Researcher: The target is a chemosensory protein from Obtectomera: MTFLKCILGLGKCTAEGRELKSHITDALENECAKCTEKQKDGVKYVMKHMIKYKVDDWKKLTDKYDPENKYRTKYENQLREVEA

The starting nanobody, numbered sequentially along its chain, is: QVQLVESGGGSVQAGGSLRLSCVASGDTLPILVLGWFRQAPGKEREGVAALLPYSGSTYYADSVKGRFTVSLDNAKNTVYLQMNSLKPEDTALYYCAADTDDLSLTLDPEEYDYWGQGTQVTVSA

In silico complex, binder last:
């Protein structure tokens, strides 16, 4: 998945992918302080997918951008819940 | 595997409107880009509209700009193509497509890895 390599810093990003990456990293570093509400929704969609289906990549991402676990457990608890 | 099912095609007179629907279902892959394409008999498939679910950003072919609107209902996993001011030149088989590999707001069909079976739109003079 080319986009996952982009956000992990292991591959090239498209302009659109770079934008989403910046909001994903902001979510992990600053709880999406720079995000609009729509951007928060899109970030959560990607994170929910990674937590559910790409656990190893999620760990790599959070180890890189949230190494002190300021937000990762909060997102995991919020987003791991299936079909509300 | 993403499954895409189009509906809403039909016959209309020129100047009329149709709304196409595409329901996405049943997979572990994230949908990063959604697109509408069309193919008239004897012609190559061409891009019509694309949408990024993440941002809501859209892109349209010049031939449909101002007449067609792509939109997404996340609650229903459904992308729509509202087609207004239809012309006989819009007659084609319309396809819904998804890209699950990368974010690129593009009308290049080679960038899309999942495709519906298509729904026919016929516009009479």
């Amino acid at each position: 998945m080319t986009f996952l390599k982009c956000i992990l810093g292991l591959g090239k990003c498209t302009a659109e992918g770079r934008e989403l990456k910046s909001h994903i990293t902001d979510a992990l570093e600053n709880e999406c302080a720079k995000c609009t509400e729509k951007q928060k929704d899109g970030v959560k969609y990607v994170m929910k997918h990674m937590i559910k289906y790409k656990v190893d990549d999620w760990k790599k991402l959070t180890d890189k951008y949230d190494p002190e676990n300021k937000y990762r457990t909060k997102y995991e608890n919020q987003l791991r819940e299936v079909e509300a | 595997q993403v499954q895409l099912v189009e509906s809403g095609g039909g016959s209309v007179q020129a100047g009329g409107s149709l709304r196409l629907s595409c329901v996405a279902s049943g997979d572990t892959l994230p949908i990063l880009v959604l697109g509408w394409f069309r193919q008239a008999p004897g012609k190559e498939r061409e891009g019509v509209a694309a949408l990024l679910p993440y941002s809501g950003s859209t892109y349209y072919a010049d031939s449909v700009k101002g007449r067609f609107t792509v939109s997404l209902d996340n609650a229903k996993n459904t992308v729509y193509l509202q087609m207004n001011s239809l012309k006989p030149e819009d007659t084609a088989l319309y396809y819904c497509a998804a890209d699950t590999d990368d974010l690129s707001l593009t009308l290049d069909p080679e960038e899309y890895d999942y495709w519906g079976q298509g729904t026919q739109v016929t516009v009479s003079a």

Modeller: All structures and binding effects here are computed, and would need confirming by experiment.

Researcher: What do P30→S in the binder's CDR1 and D101→R in CDR3 do?

Modeller: Together they are predicted to be harmless, with no real gain, so the starting sequence remains the working design. The pose shifts, and position 30 trades target M1, Y45 and H49 for Y53. R101 loses the aspartate's hydrogen bonds to target T2 and F3, but new packing by binder D27 and L29 may compensate.

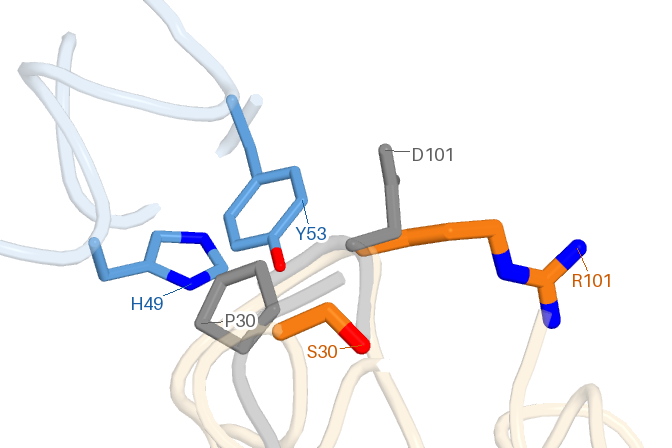
D101→R and P30→S near target H49 and Y53, with old side chains gray, new ones orange and the target blue. In every panel, a dashed line is a polar contact in that particular model; the text counts only contacts that most of the models share.

Researcher: What about P30→S with P53→V in CDR2 and L103→I in CDR3?

Modeller: This mutant is expected to be a stronger binder and becomes the working design. In a shifted pose, S30 meets target Y53, and V53 packs against target Y45, where proline had no steady contact. I103 keeps target F3 and exchanges E16 and L20 for V46. The backbones of binder T28 and L29 now hydrogen-bond to Y45. Better engagement of that tyrosine may explain the gain, though no substitution is isolated.

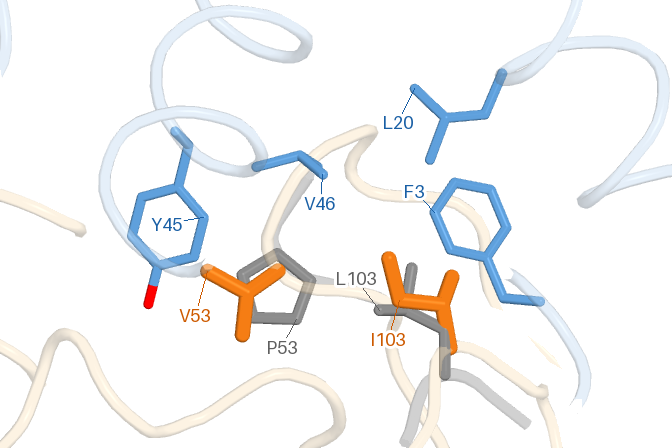
L103→I and P53→V with target F3, L20, Y45 and V46.

Researcher: Next are I31→F and L32→F in CDR1, with Y54→I in CDR2.

Modeller: The set is predicted to be very harmful, and no reliable pose emerges. In the working design, I31's backbone bonds to target Y45 and L32 rests against target H49. Binder Y54 covers target L20, G42 and V46 while bonding to E16's backbone. Isoleucine lacks its reach and hydroxyl, and the phenylalanines may crowd CDR1.

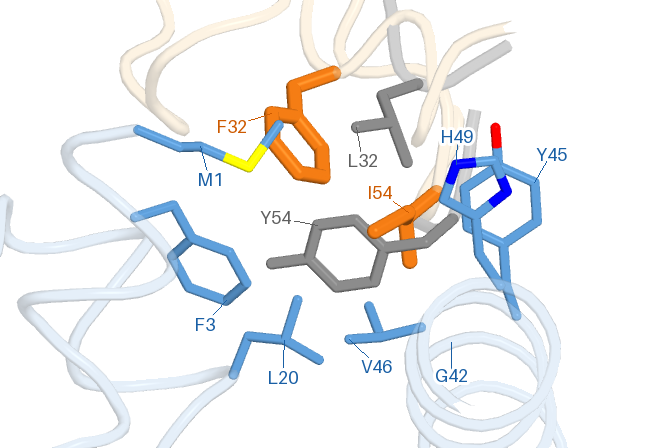
Y54→I and L32→F with target L20, G42, V46 and H49.

Researcher: How do I31→V, S55→N and D101→R fare?

Modeller: They are predicted to be harmless but no improvement, and are not kept. V31 retains the bond to target Y45, as suits a contact made by backbone. N55 and Y54 gain hydrogen bonds to target E19, without evident benefit. Position 101 only grazes target M1 and K54 with either charge.

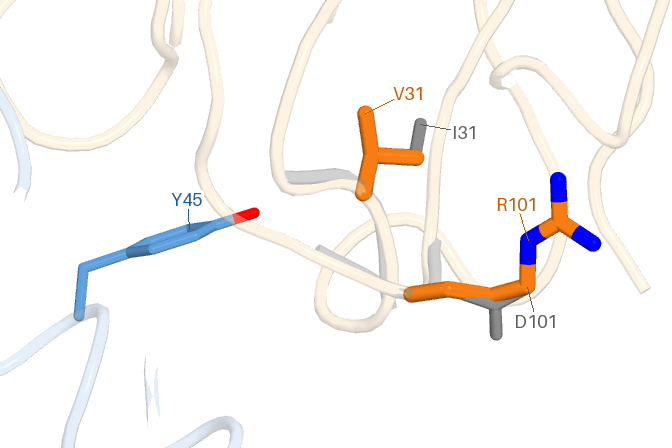
D101→R and I31→V, with target Y45.

Researcher: And V53→I, Y54→E and D101→W?

Modeller: A much weaker binder is expected, with no dependable pose. Glutamate would replace the ring lying on target L20 and V46 with a negative charge near target E16, plausibly a poor match. The added bulk at 53 and 101 could also contribute.

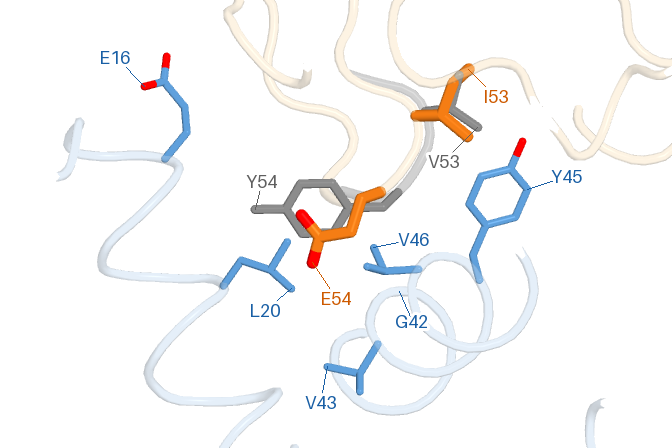
Y54→E and V53→I overlaid near target E16, L20, Y45 and V46.

Researcher: What happens with D27→F, Y54→S and L105→R?

Modeller: These are predicted to be highly harmful, leaving the binder's placement uncertain. D27 only brushed target K52 and Y53, while L105 packed against target E16. Serine keeps a hydroxyl at 54, but is probably too short to replace the tyrosine's packing.

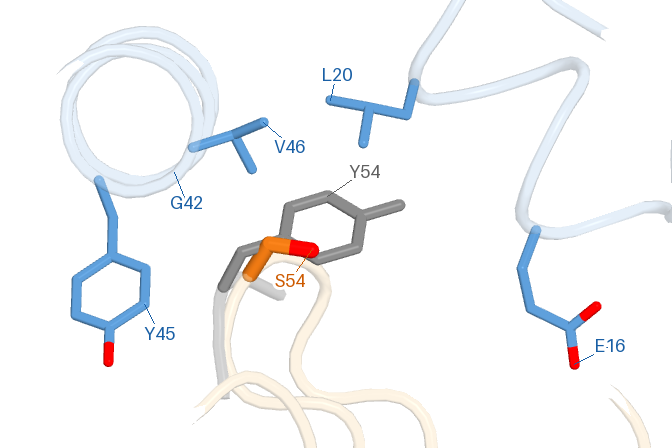
Y54→S overlaid near target E16, L20, G42 and V46.

Researcher: Take D27→A and I31→A, with D102→L in CDR3.

Modeller: This mutant is expected to bind far more weakly. D102 hydrogen-bonded to target T2 and to the backbone of T2 and F3, which leucine's side chain cannot do. A31 keeps its backbone bond, but A27 has no steady contact, and binder T28 and L29 lose contacts with target Y45. New bonds from binder D101 to target F3 and K54 apparently fail to compensate.

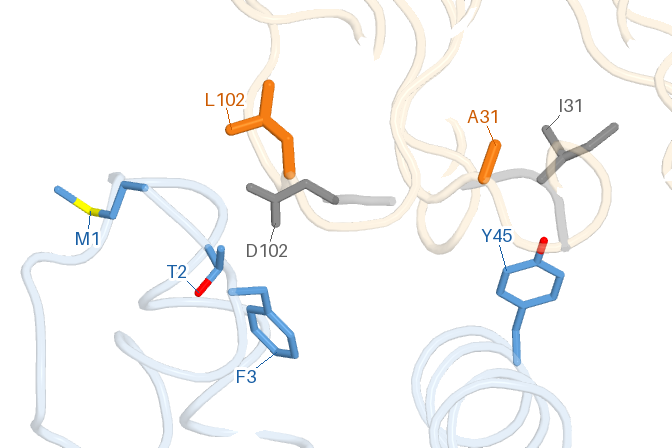
D102→L and I31→A with target M1, T2, F3 and Y45.

Researcher: What of D27→K with D99→L in CDR3?

Modeller: The pair is predicted to be harmless, without advantage, so the working design stands. K27 packs against target Y53, while position 99 has no steady contact either way. Losses elsewhere, including binder I103's packing on target V46, may offset the gain.

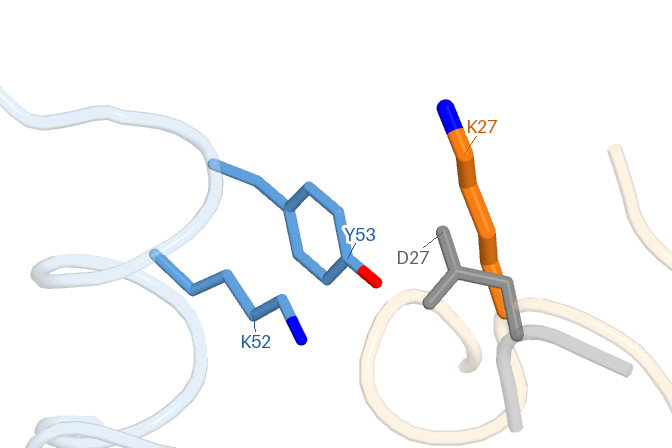
D27→K beside target K52 and Y53.

Researcher: Now Y54→W, D102→S and I103→D?

Modeller: A much weaker binder is predicted. W54 still packs against target L20 and V46 but loses the bond to E16. S102 lets go of the target, and D103 takes over bonding to the backbone of target T2 and F3, sacrificing isoleucine's nonpolar packing. Binder L52 and L105 also leave target E16. Relocating the aspartate seems insufficient in this combination.

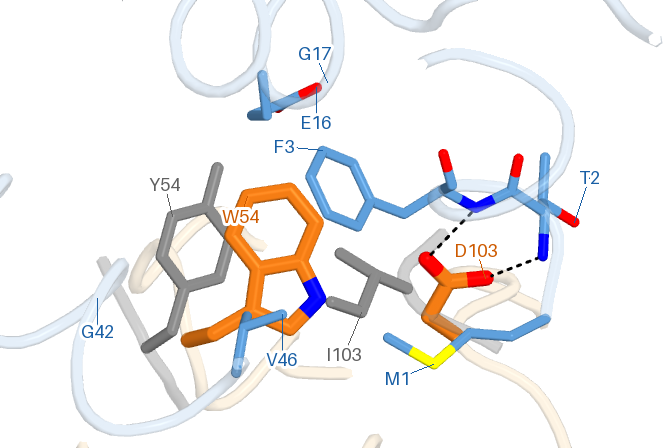
Y54→W and I103→D with target T2, F3, E16 and V46.

Researcher: How about G26→K and D27→K in CDR1, with S55→N?

Modeller: They are predicted to be helpful, and all enter the working design. N55's amide hydrogen-bonds to target E19, where serine had no steady partner. K26 makes no lasting contact, K27 only skims target Y53, and binder L29 loses its bond to target Y45. K27 and N55 each appeared earlier in neutral mutants, so the contacts don't readily explain this gain.

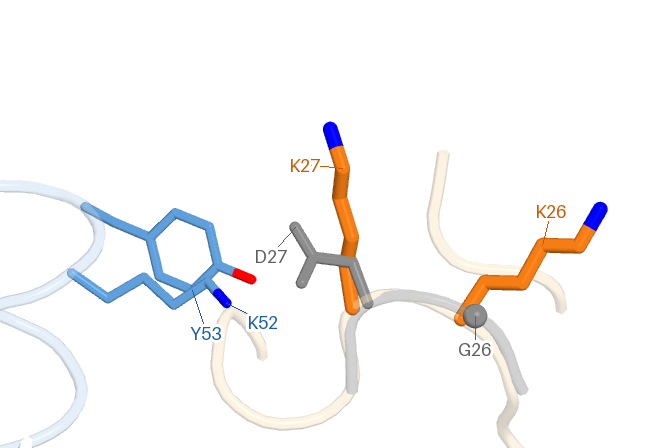
D27→K and G26→K near target K52 and Y53.

Researcher: What follows from T28→G and L105→I?

Modeller: The predicted effect is very harmful, with no credible pose. T28 bonded to target Y45 through its backbone, which glycine retains, but extra flexibility could unsettle the loop. Isoleucine's branching might also disturb position 105 beside target E16.

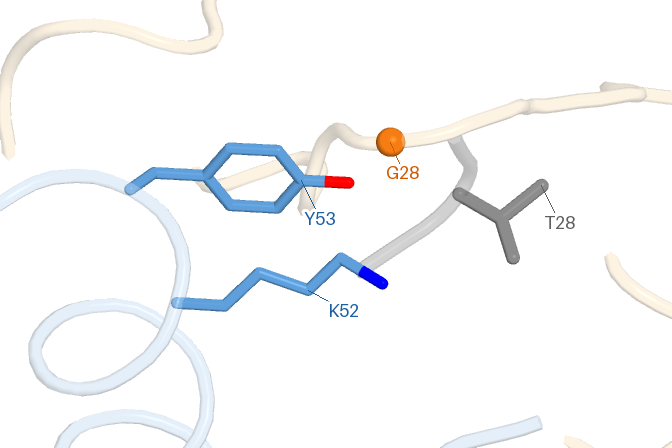
T28→G overlaid near target K52 and Y53.

Researcher: And V53→I, Y54→K and L105→P?

Modeller: This mutant is expected to be a far weaker binder and has no trustworthy pose. Lysine might seem suited to target E16 and E19, but it removes the flat ring covering L20, G42 and V46. Proline could also distort CDR3, and isoleucine could crowd target Y45.

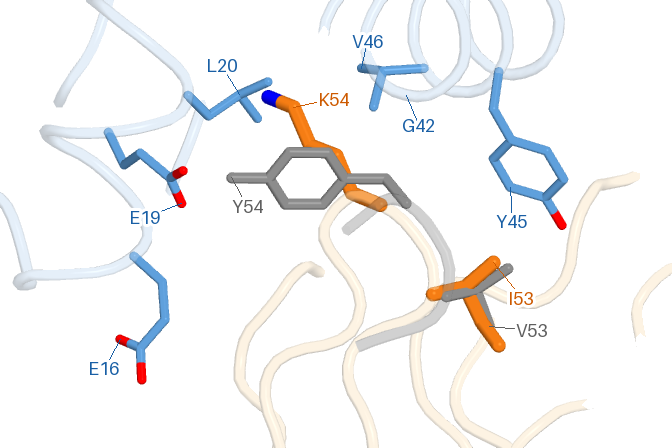
Y54→K and V53→I overlaid near target E16, E19, L20 and Y45.

Researcher: Consider S30→G, L32→F and Y54→A.

Modeller: That combination is predicted to be severely harmful. A54 scarcely reaches the target patch that tyrosine covered, and F32 loses target H49. The pose moves: G30 trades packing on target Y53 for a backbone bond to H49, while binder T28 and L29 lose contacts with target Y45. Binder D101 gains bonds to target T2, seemingly too little in return.

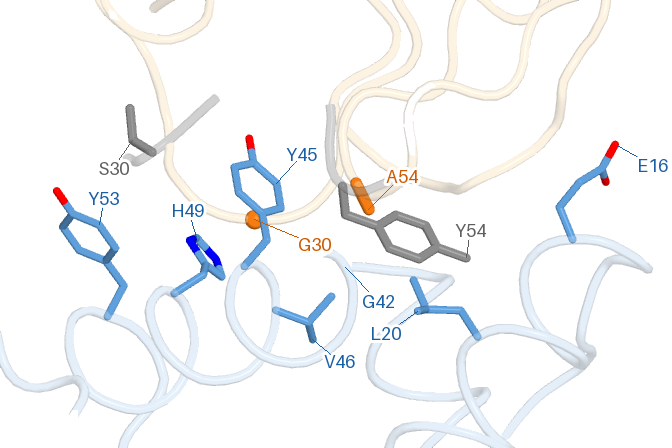
Y54→A and S30→G with target L20, G42, H49 and Y53.

Researcher: What about S30→N, I31→L and Y54→T?

Modeller: Much weaker binding is expected, and the pose is unresolved. S30 lay against target Y53, and I31's backbone bonded to target Y45. Either substitution could matter, but threonine's inability to span target L20, G42 and V46 would fit the other losses involving position 54.

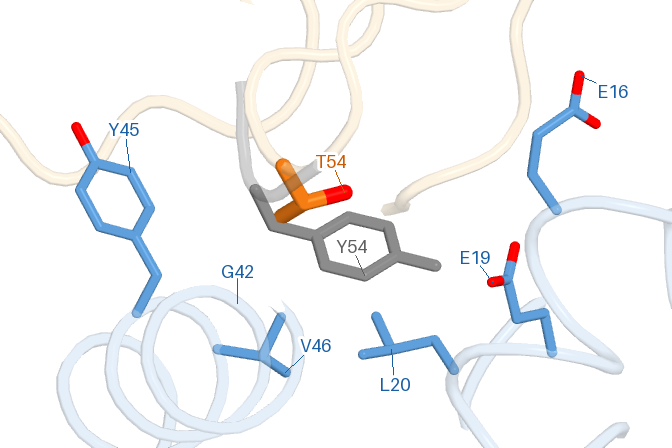
Y54→T with target L20, G42, Y45 and V46.

Researcher: How do K27→R and L105→E fare?

Modeller: The pair is predicted to be helpful and joins the working design. R27 packs against target Y53, which lysine only skimmed, and arginine's flat, charged tip suits an aromatic ring. E105 gives up leucine's contact with target E16. Binder Y54 and N55 now hydrogen-bond to E16, with N55 leaving E19. Either rearrangement could account for the gain.

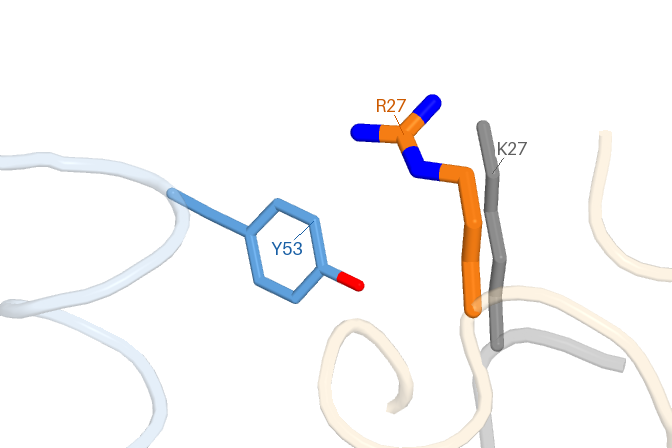
K27→R beside target Y53.

Researcher: And V53→T, S57→Y and D102→V?

Modeller: They are predicted to be very harmful, giving no reliable pose. Valine cannot reproduce D102's hydrogen bonds to target T2 and F3. Threonine adds polarity against target Y45, and tyrosine adds bulk where S57 just brushed target E16.

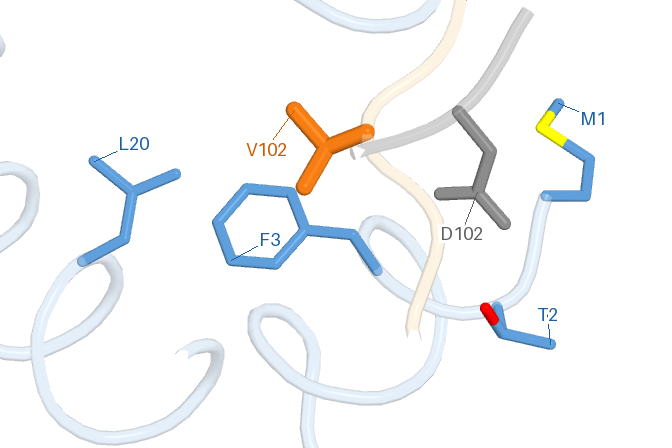
D102→V with target M1, T2, F3 and L20.

Researcher: Which design comes out best overall?

Modeller: The one carrying G26→K, D27→R, P30→S, P53→V, S55→N, L103→I and L105→E. It is expected to be a much stronger binder than the start, and its interface is modelled with confidence.

Its sequence is: QVQLVESGGGSVQAGGSLRLSCVASKRTLSILVLGWFRQAPGKEREGVAALLVYNGSTYYADSVKGRFTVSLDNAKNTVYLQMNSLKPEDTALYYCAADTDDISETLDPEEYDYWGQGTQVTVSA

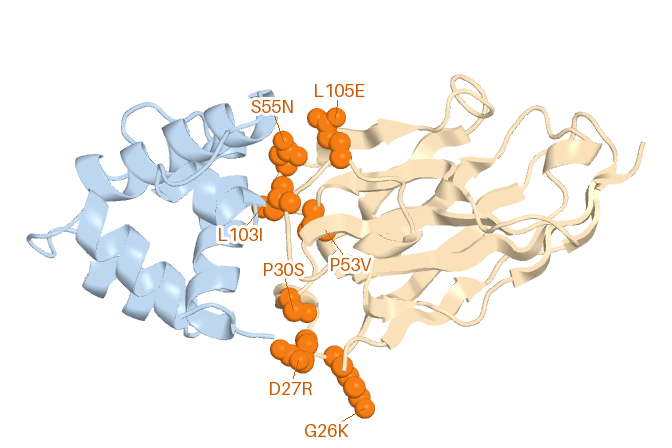
The whole final complex, with the target pale blue, the binder pale orange and substituted side chains as orange spheres.

Researcher: What does this target want from a binder?

Modeller: The predictions favor tyrosine at binder position 54, with its ring on target L20, G42, Y45 and V46 and a hydrogen bond to E16, which N55 also engages. They favor aspartate at 102, bonding to target T2 and F3. Every mutant replacing either residue fares much worse, although each also carries other substitutions.

Nonpolar side chains suit the target's aromatic residues: binder V53 on Y45, I103 on F3, L32 on H49, and L29 along the stretch from Y45 to Y53. Binder R27 and S30 meet target Y53, while the backbones of T28 and I31 bond to Y45.

Position 101 accepts either charge, and 105 needs no steady contact. The predictions argue against replacing Y54 or D102 and, more tentatively, against glycine at 28 or 30, phenylalanine at 32, or exchanging V53 for isoleucine or threonine.